# Side-chain preferences at a minibinder interface with FliS

The target was the flagellar secretion chaperone FliS from an unclassified Oleiphilus.

Target sequence: MKALNQYAAVNTQTSVVDVDRHKLIQLLYDGALDRINTAKARIQAKDYEAKNKLISKTIDILAGLRSFIDDSQSSELAENLTQLYTYCENRLLEANMKNDIAILEEVASHIHTVRDGWVGIRNEVLEKDLV

Starting minibinder sequence: SKKIIKEIKKLIKKLKKIVKKAKKSKDEKERIKLQGKAWGIYYLLKEILAELPDDDEEVQELDDEVDDIISELPGEPDDPADALLALADVLDDD

The predicted pose of the binder on its target:
Amino acid sequence: MKALNQYAAVNTQTSVVDVDRHKLIQLLYDGALDRINTAKARIQAKDYEAKNKLISKTIDILAGLRSFIDDSQSSELAENLTQLYTYCENRLLEANMKNDIAILEEVASHIHTVRDGWVGIRNEVLEKDLV
Amino acid sequence: SKKIIKEIKKLIKKLKKIVKKAKKSKDEKERIKLQGKAWGIYYLLKEILAELPDDDEEVQELDDEVDDIISELPGEPDDPADALLALADVLDDD
Repeated sequence: MKALNQYAAVNTQTSVVDVDRHKLIQLLYDGALDRINTAKARIQAKDYEAKNKLISKTIDILAGLRSFIDDSQSSELAENLTQLYTYCENRLLEANMKNDIAILEEVASHIHTVRDGWVGIRNEVLEKDLV
Repeated sequence: SKKIIKEIKKLIKKLKKIVKKAKKSKDEKERIKLQGKAWGIYYLLKEILAELPDDDEEVQELDDEVDDIISELPGEPDDPADALLALADVLDDD
């Protein structure tokens, strides 16, 4: 009840329900992961132009996710996520410069972890709403 | 559920307004911005609709309507992430 009301209160002024905003963020995580996986393949194929575009877009996605969290107040979770996104953005810059697939895999593992936690929150919200 | 269908219909209404405004706009910067938002809503709608039973007649009608509305705009963006980021940017603009 109260957790659901807090989600509703946060979105009362945006015209988008918590479920829609949650889905958008999930799509951004999935978009970043897809681009990282494709960039790994482009490095292996020596298609560095495509790899540059994919890594640059991944950095844009993470920067967007980071800026979105900055509006969520100064909770410890928000600060930790901001630091993780900033770290991943810097690692992606290094991966791009070095064509380093291992760094791409490291960043992907961090994004996977956060995405799984984010999806878990959605399931909890839906169970409380739909029952 | 009916709650999800209601939210889809709200997003479709918003999509219609943005597409109509984009088609009327004579300012290239404004038009590109509106088109980005429209494609962002389109991708969000397609993902939400994909979670619903594909044999439901109302779901099929809403899916067709979304495709019809977006067909009024110039072609799909090169990278769908740009459209999603444009929508997230609007939500972040408090």

All structures and binding effects described here were computational predictions, and none was measured experimentally.

## The binder's fourth helix and its surroundings

The first step combined D82I and L91I. D82, in the binder's helix 4, formed a salt bridge with target K57, while L91, in the loop after that helix, rested against target R21. With these mutations, the binder was predicted to hold the target less firmly than the starting design, which remained the current lead. The variant could not be placed reliably. Isoleucine cannot pair with a lysine's charge, a plausible cost, but the mutations were not tested separately.

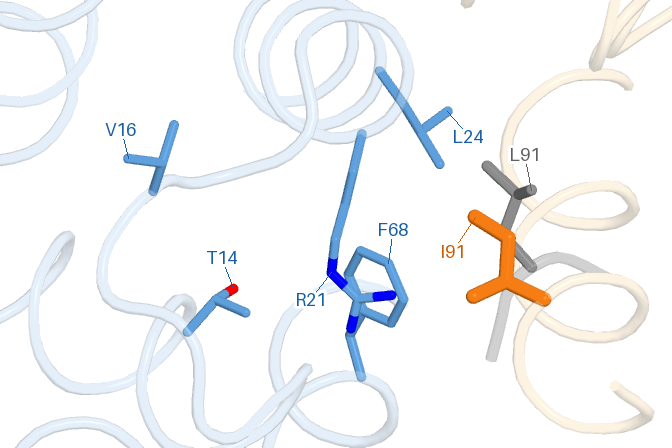
L91I is shown near target R21, L24 and F68, with the old side chain gray, the new one orange and target residues blue. These views use one predicted model apiece and draw its polar contacts as dashes; only those that persist from model to model count as bonds in the text.

The next step paired D82Q, again replacing the partner of target K57, with A88Y in helix 4, where alanine only grazed target L24 and F68. The variant's predicted interaction was weaker than that of the current lead. Its position on the target was uncertain. Glutamine lacks aspartate's charge, and tyrosine may have been too bulky for the available space.

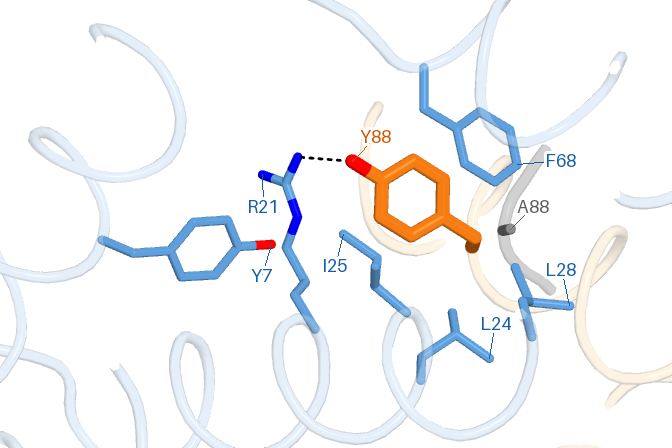
A88Y is shown near target L24, I25, L28 and F68.

L44R and L87Y followed. Binder L44, in helix 2, lay against target D20 and K23, and L87, in helix 4, against target L24. The computed effect on binding was strongly detrimental. No dependable arrangement emerged. Arginine might have put an unwelcome positive charge beside K23, although the tyrosine's share was unknown.

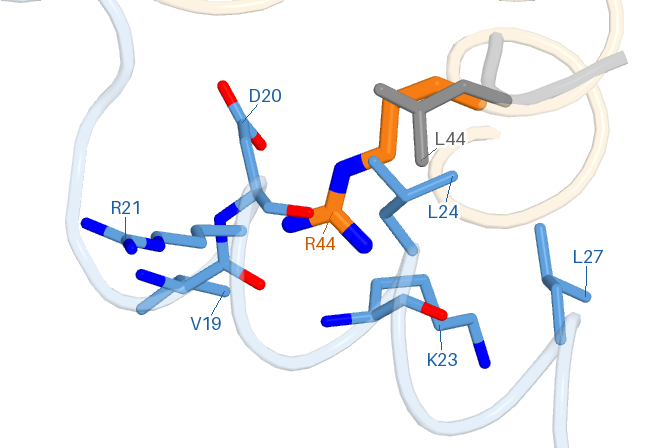
L44R is shown near target D20, K23 and L24, with the variant laid onto the earlier design's pose.

The fourth step made E7D and L84I. Binder E7, in helix 1, sat close to the like-charged target D20, and L84, in helix 4, met target L24 and L27. The binder was predicted to hold the target much less firmly. Its contacts could not be assigned with confidence. Aspartate retained the negative charge, while isoleucine, which branches nearer the backbone than leucine, may have fitted poorly and is less favorable in helices.

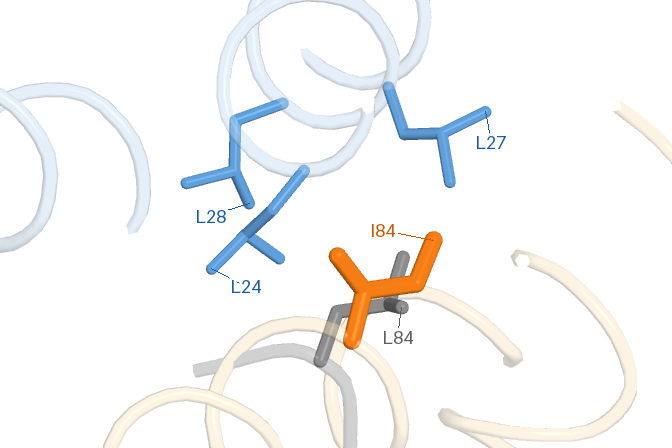
L84I is shown beside target L24, L27 and L28.

## Acidic binder residues facing target L27 and R35

E47T was tested alone, replacing a helix 2 glutamate that leaned on target L27. The modelled interaction was far weaker than that of the current lead. No trustworthy complex was obtained. A glutamate offers a nonpolar stem as well as a charge, and the short, branched threonine probably could not reproduce its reach.

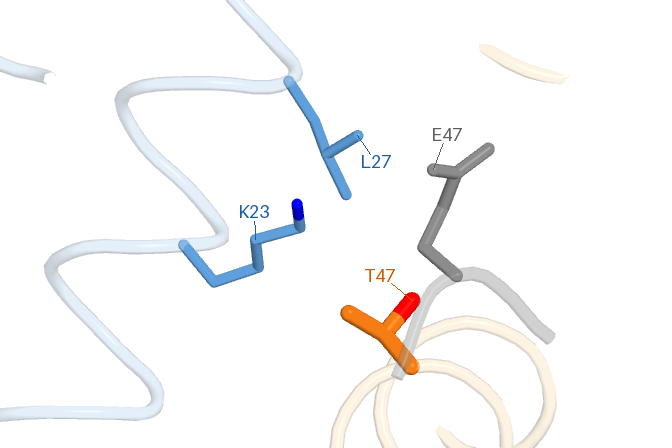
E47T is shown beside target K23 and L27.

The next step combined L11N and D79S. Binder L11, in helix 1, brushed target D20, whereas D79, in the loop before helix 4, formed a salt bridge with target R35 and touched K57. The predicted effect was strongly unfavorable. The binding geometry was unresolved. Serine removed a charge from between basic target residues, and asparagine may also have disturbed the binder's own helix.

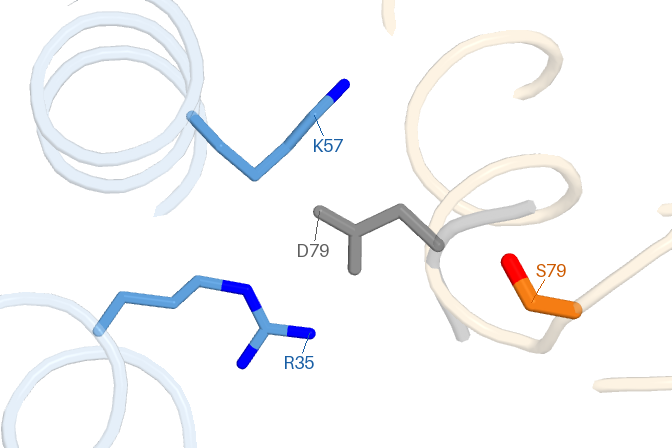
D79S is shown near target R35 and K57, with the variant laid onto the earlier design's pose.

D79T then altered that same partner of target R35 and K57 on its own. The binder was predicted to grip the target far less firmly, leaving the starting design as the current lead. Placement was again unreliable, but this step showed that changing D79 was enough for a large loss. As with serine, a hydroxyl group seemed a poor substitute for a carboxylate.

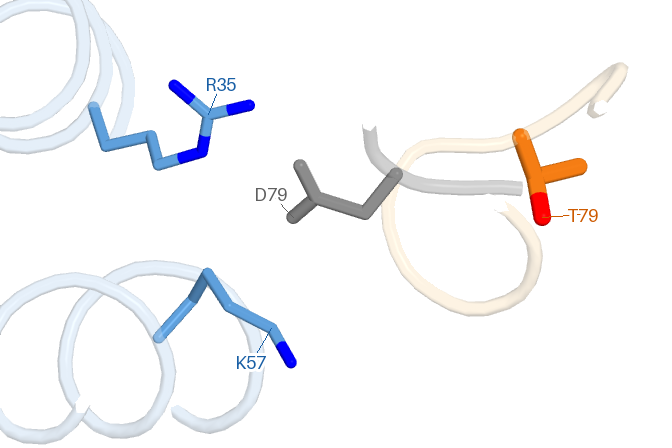
D79T is shown near target R35 and K57, with the variant laid onto the earlier design's pose.

## Around target D20, L24 and F68

The eighth step introduced I48L and A88L. Binder I48, in helix 2, contacted target D20 and K23, while A88 scarcely reached target L24 and F68. The predicted interaction was stronger than that of the current lead, and both mutations were carried forward. L48 retained only the K23 contact, whereas L88 settled against target L24, L28 and F68. Leucine plausibly filled a hydrophobic space that alanine left open and that the larger tyrosine may not have suited, although I48L could also have contributed.

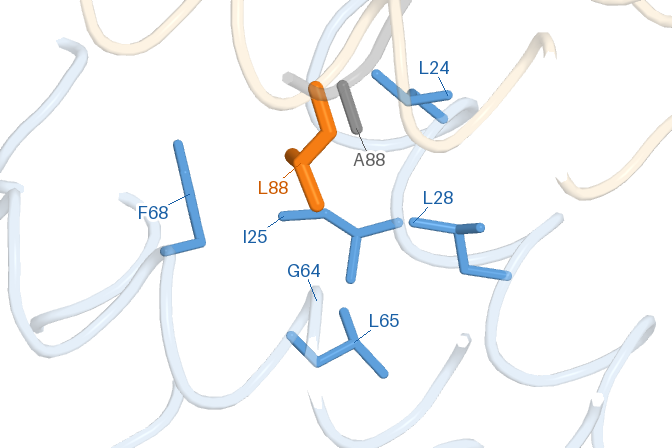
A88L is shown among target L24, L28, G64 and F68.

E7K was then combined with L87Y, replacing the glutamate near target D20 and the leucine against target L24. The computed effect on binding was favorable, and this variant became the current lead. K7 formed salt bridges with target D18 and D20, while Y87 only skimmed D20 and L24. Elsewhere, binder E47, D82 and L91 gained contact with target K23, K57 and F68, respectively. Turning repulsion into attraction was the likeliest explanation, though the mutations were not separated. The tolerance of Y87 here also cast suspicion on L44R in the third step.

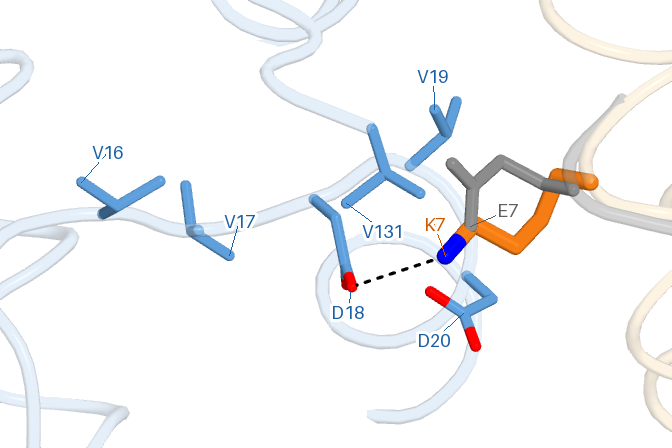
E7K is shown beside target D18, V19 and D20.

L91F came next, at a loop position where the binder's leucine now touched target R21 and F68. With L91F, the binder was predicted to hold the target much more firmly, and the mutation joined the current lead. F91 kept those partners and added target D20 and L24. Binder Y87 settled onto L24, and D92 gained a salt bridge with R21. Contacts from binder I4, L11 and D92 to target L126, D20 and F68, respectively, were lost. The broad aromatic ring probably covered this surface more fully than leucine, and the single mutation accounted for the whole gain.

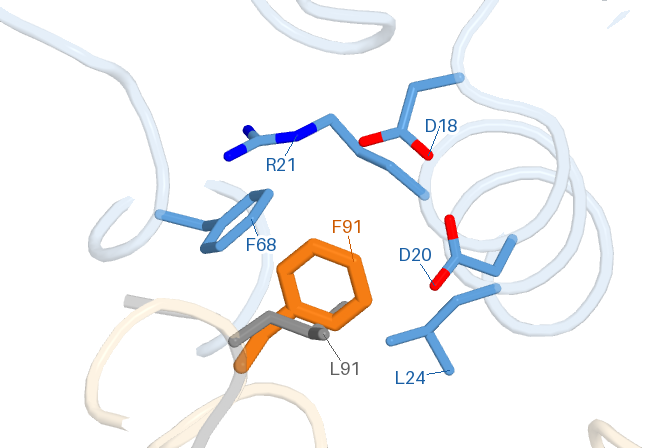
L91F is shown among target D20, R21, L24 and F68.

## The hydrophobic center and the binder's C-terminal loop

The following step made K3E and L84M. Binder K3, in helix 1, lightly touched target V16, and L84 lay against target L24, L27 and L28. The modelled interaction was far weaker than that of the current lead. E3 grazed target L130, M84 kept the leucine's partners, and binder L11 regained target D20. However, binder L44 lost target L24 and L88 lost target L28. Methionine may have unsettled its neighbors, or the charge reversal may have been costly near an acidic target patch; the contacts did not readily explain so large a drop.

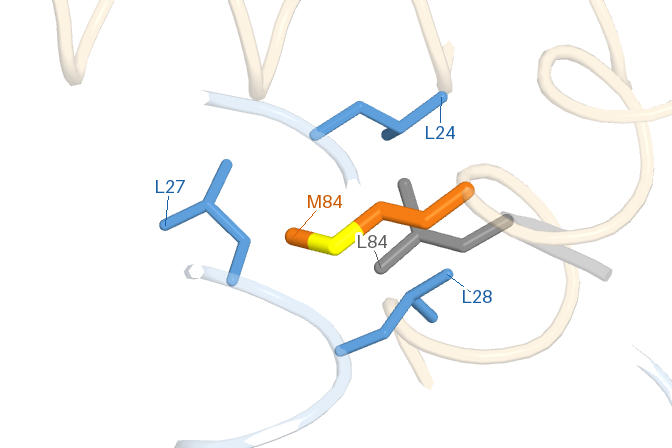
L84M is shown beside target L24, L27 and L28.

D92A alone replaced the binder's loop aspartate that paired with target R21. Its predicted effect was strongly detrimental. A92 made only marginal contact with target D71, and the salt bridge was gone. That charge pair, though near the chain's end, appeared to be an important anchor.

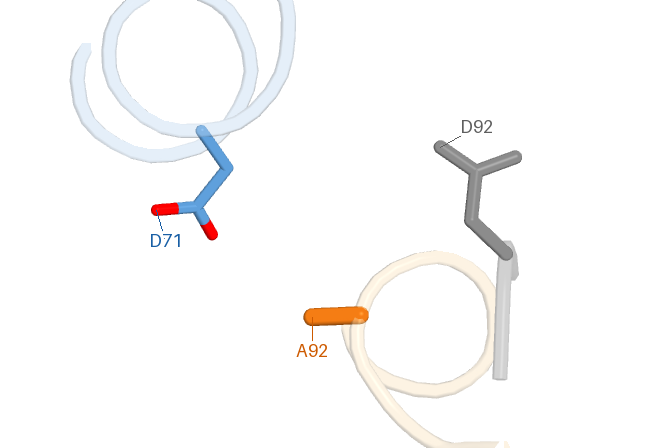
D92A is shown near target D71, with the old binder laid onto the new pose.

L85F and L88M were introduced together in helix 4. Binder L85 had contacted target L28, D60 and I61, and L88 had contacted target L24, L28, G64 and F68. The binder was expected to hold the target much less firmly. F85 kept only I61, and M88 only L28 and F68. Binder K7 also lost its salt bridge with target D20, F91 its contact with D20, and A81 its contact with target K57. Such scattered losses suggested that the new shapes had shifted the binder.

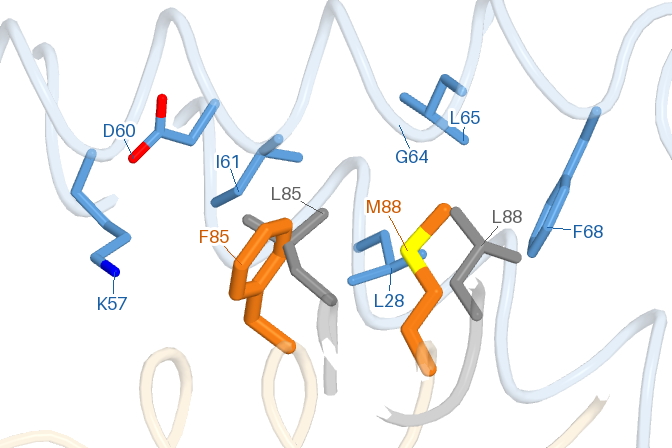
L85F and L88M are shown near target L28, D60, I61 and F68.

## The binder's second helix and the charged rim

The next step made L44F and L48F in helix 2. Binder L44 touched target D20, K23 and L24, and L48 touched K23. The predicted interaction was far weaker than that of the current lead. F44 added target L27, but F48 hardly reached K23. Binder E47 lost target K23, E51 lost its salt bridge with target R122, and F91 exchanged target L24 for D18. The rings may have wedged the helix away from its partners, so that a local gain came with wider losses.

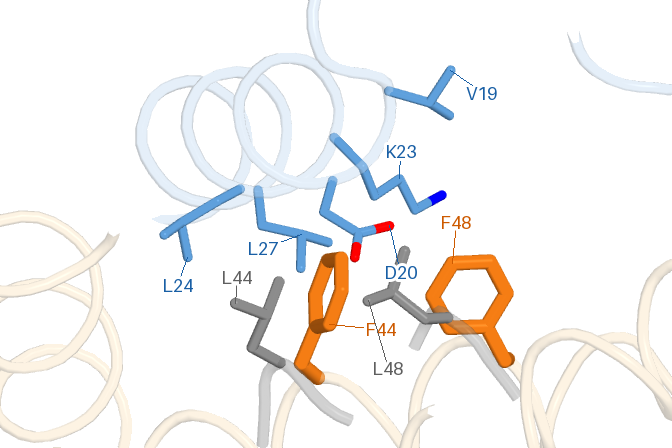
L44F and L48F are shown near target D20, K23, L24 and L27.

D79W and D92Y replaced the binder's loop aspartates that paired with target R35 and R21, respectively. The computed effect was strongly unfavorable. The variant had no reliable position on the target. Aromatic rings can stack against arginine, but here they apparently could not replace the charge pairs, in keeping with D79T and D92A.

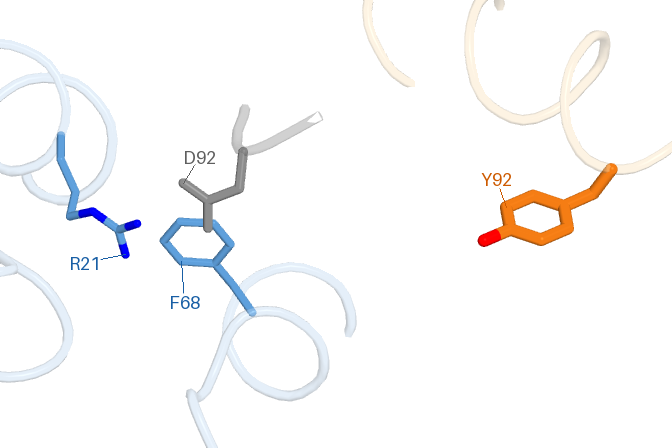
D92Y is shown near target R21 and F68, with the variant laid onto the earlier design's pose.

E47M was paired with D82G. Binder E47 rested against target K23 and L27, while D82 formed a salt bridge with target K57 and lay near the like-charged target D60. The binder was predicted to hold the target far less firmly. No credible placement was found. Methionine preserved length but not charge beside K23, and glycine both removed the salt bridge and may have loosened helix 4; either could have been responsible.

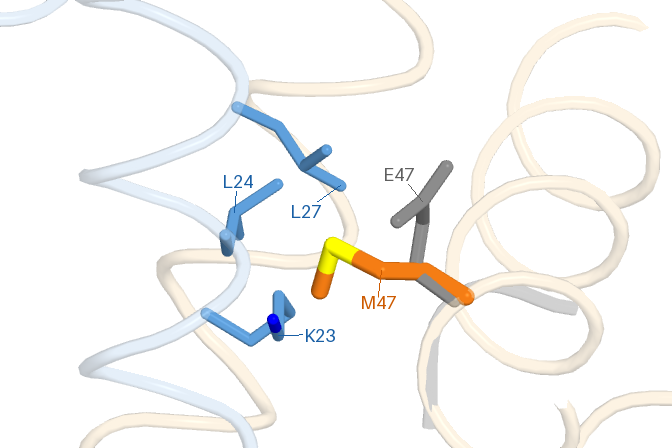
E47M is shown near target K23, L24 and L27, with the variant laid onto the earlier design's pose.

## What the target favored

The best design overall came from the tenth step and carried E7K, I48L, L87Y, A88L and L91F. It had a confidently modelled interface and was predicted to bind far better than the starting design.

Final sequence: SKKIIKKIKKLIKKLKKIVKKAKKSKDEKERIKLQGKAWGIYYLLKELLAELPDDDEEVQELDDEVDDIISELPGEPDDPADALLAYLDVFDDD

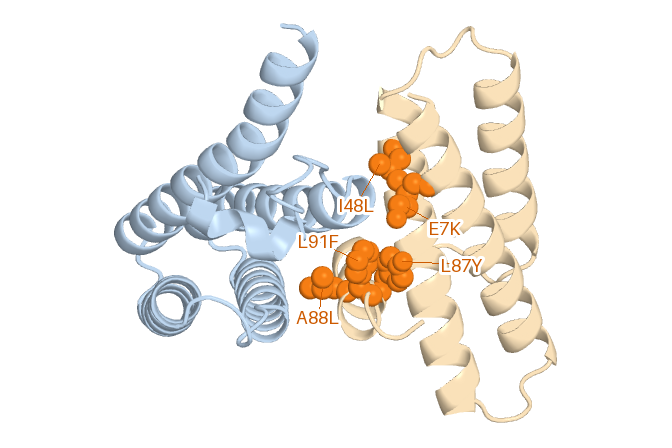
The final complex is shown with the target pale blue, the binder pale orange and side chains that differ from the start as orange spheres.

The predictions favored a closely fitted hydrophobic center over target L24, L27, L28, I61 and F68. Leucines at binder positions 84, 85 and 88 covered this surface, supported by A81 and Y87, and phenylalanine at 91 extended it toward target R21. In helix 2, leucines at 44 and 48 and glutamate at 47 lay along target K23 and its neighbors.

Around this center, the predictions favored complementary charges: binder K7 opposite target D20, E51 opposite K23 and R122, D79 opposite R35, D82 opposite K57 and D92 opposite R21. Single mutations supported the phenylalanine at 91 and the acidic residues at 47, 79 and 92 most directly. The other preferences rested on paired mutations or, for A81 and E51, on contacts alone.

The predictions argued against neutralizing those acidic residues and, less certainly, against arginine at 44, isoleucine or methionine in place of the central leucines, and aromatic rings at 44, 48, 85 or 88. Added bulk appeared useful only where there was room for it and the surrounding salt bridges stayed intact.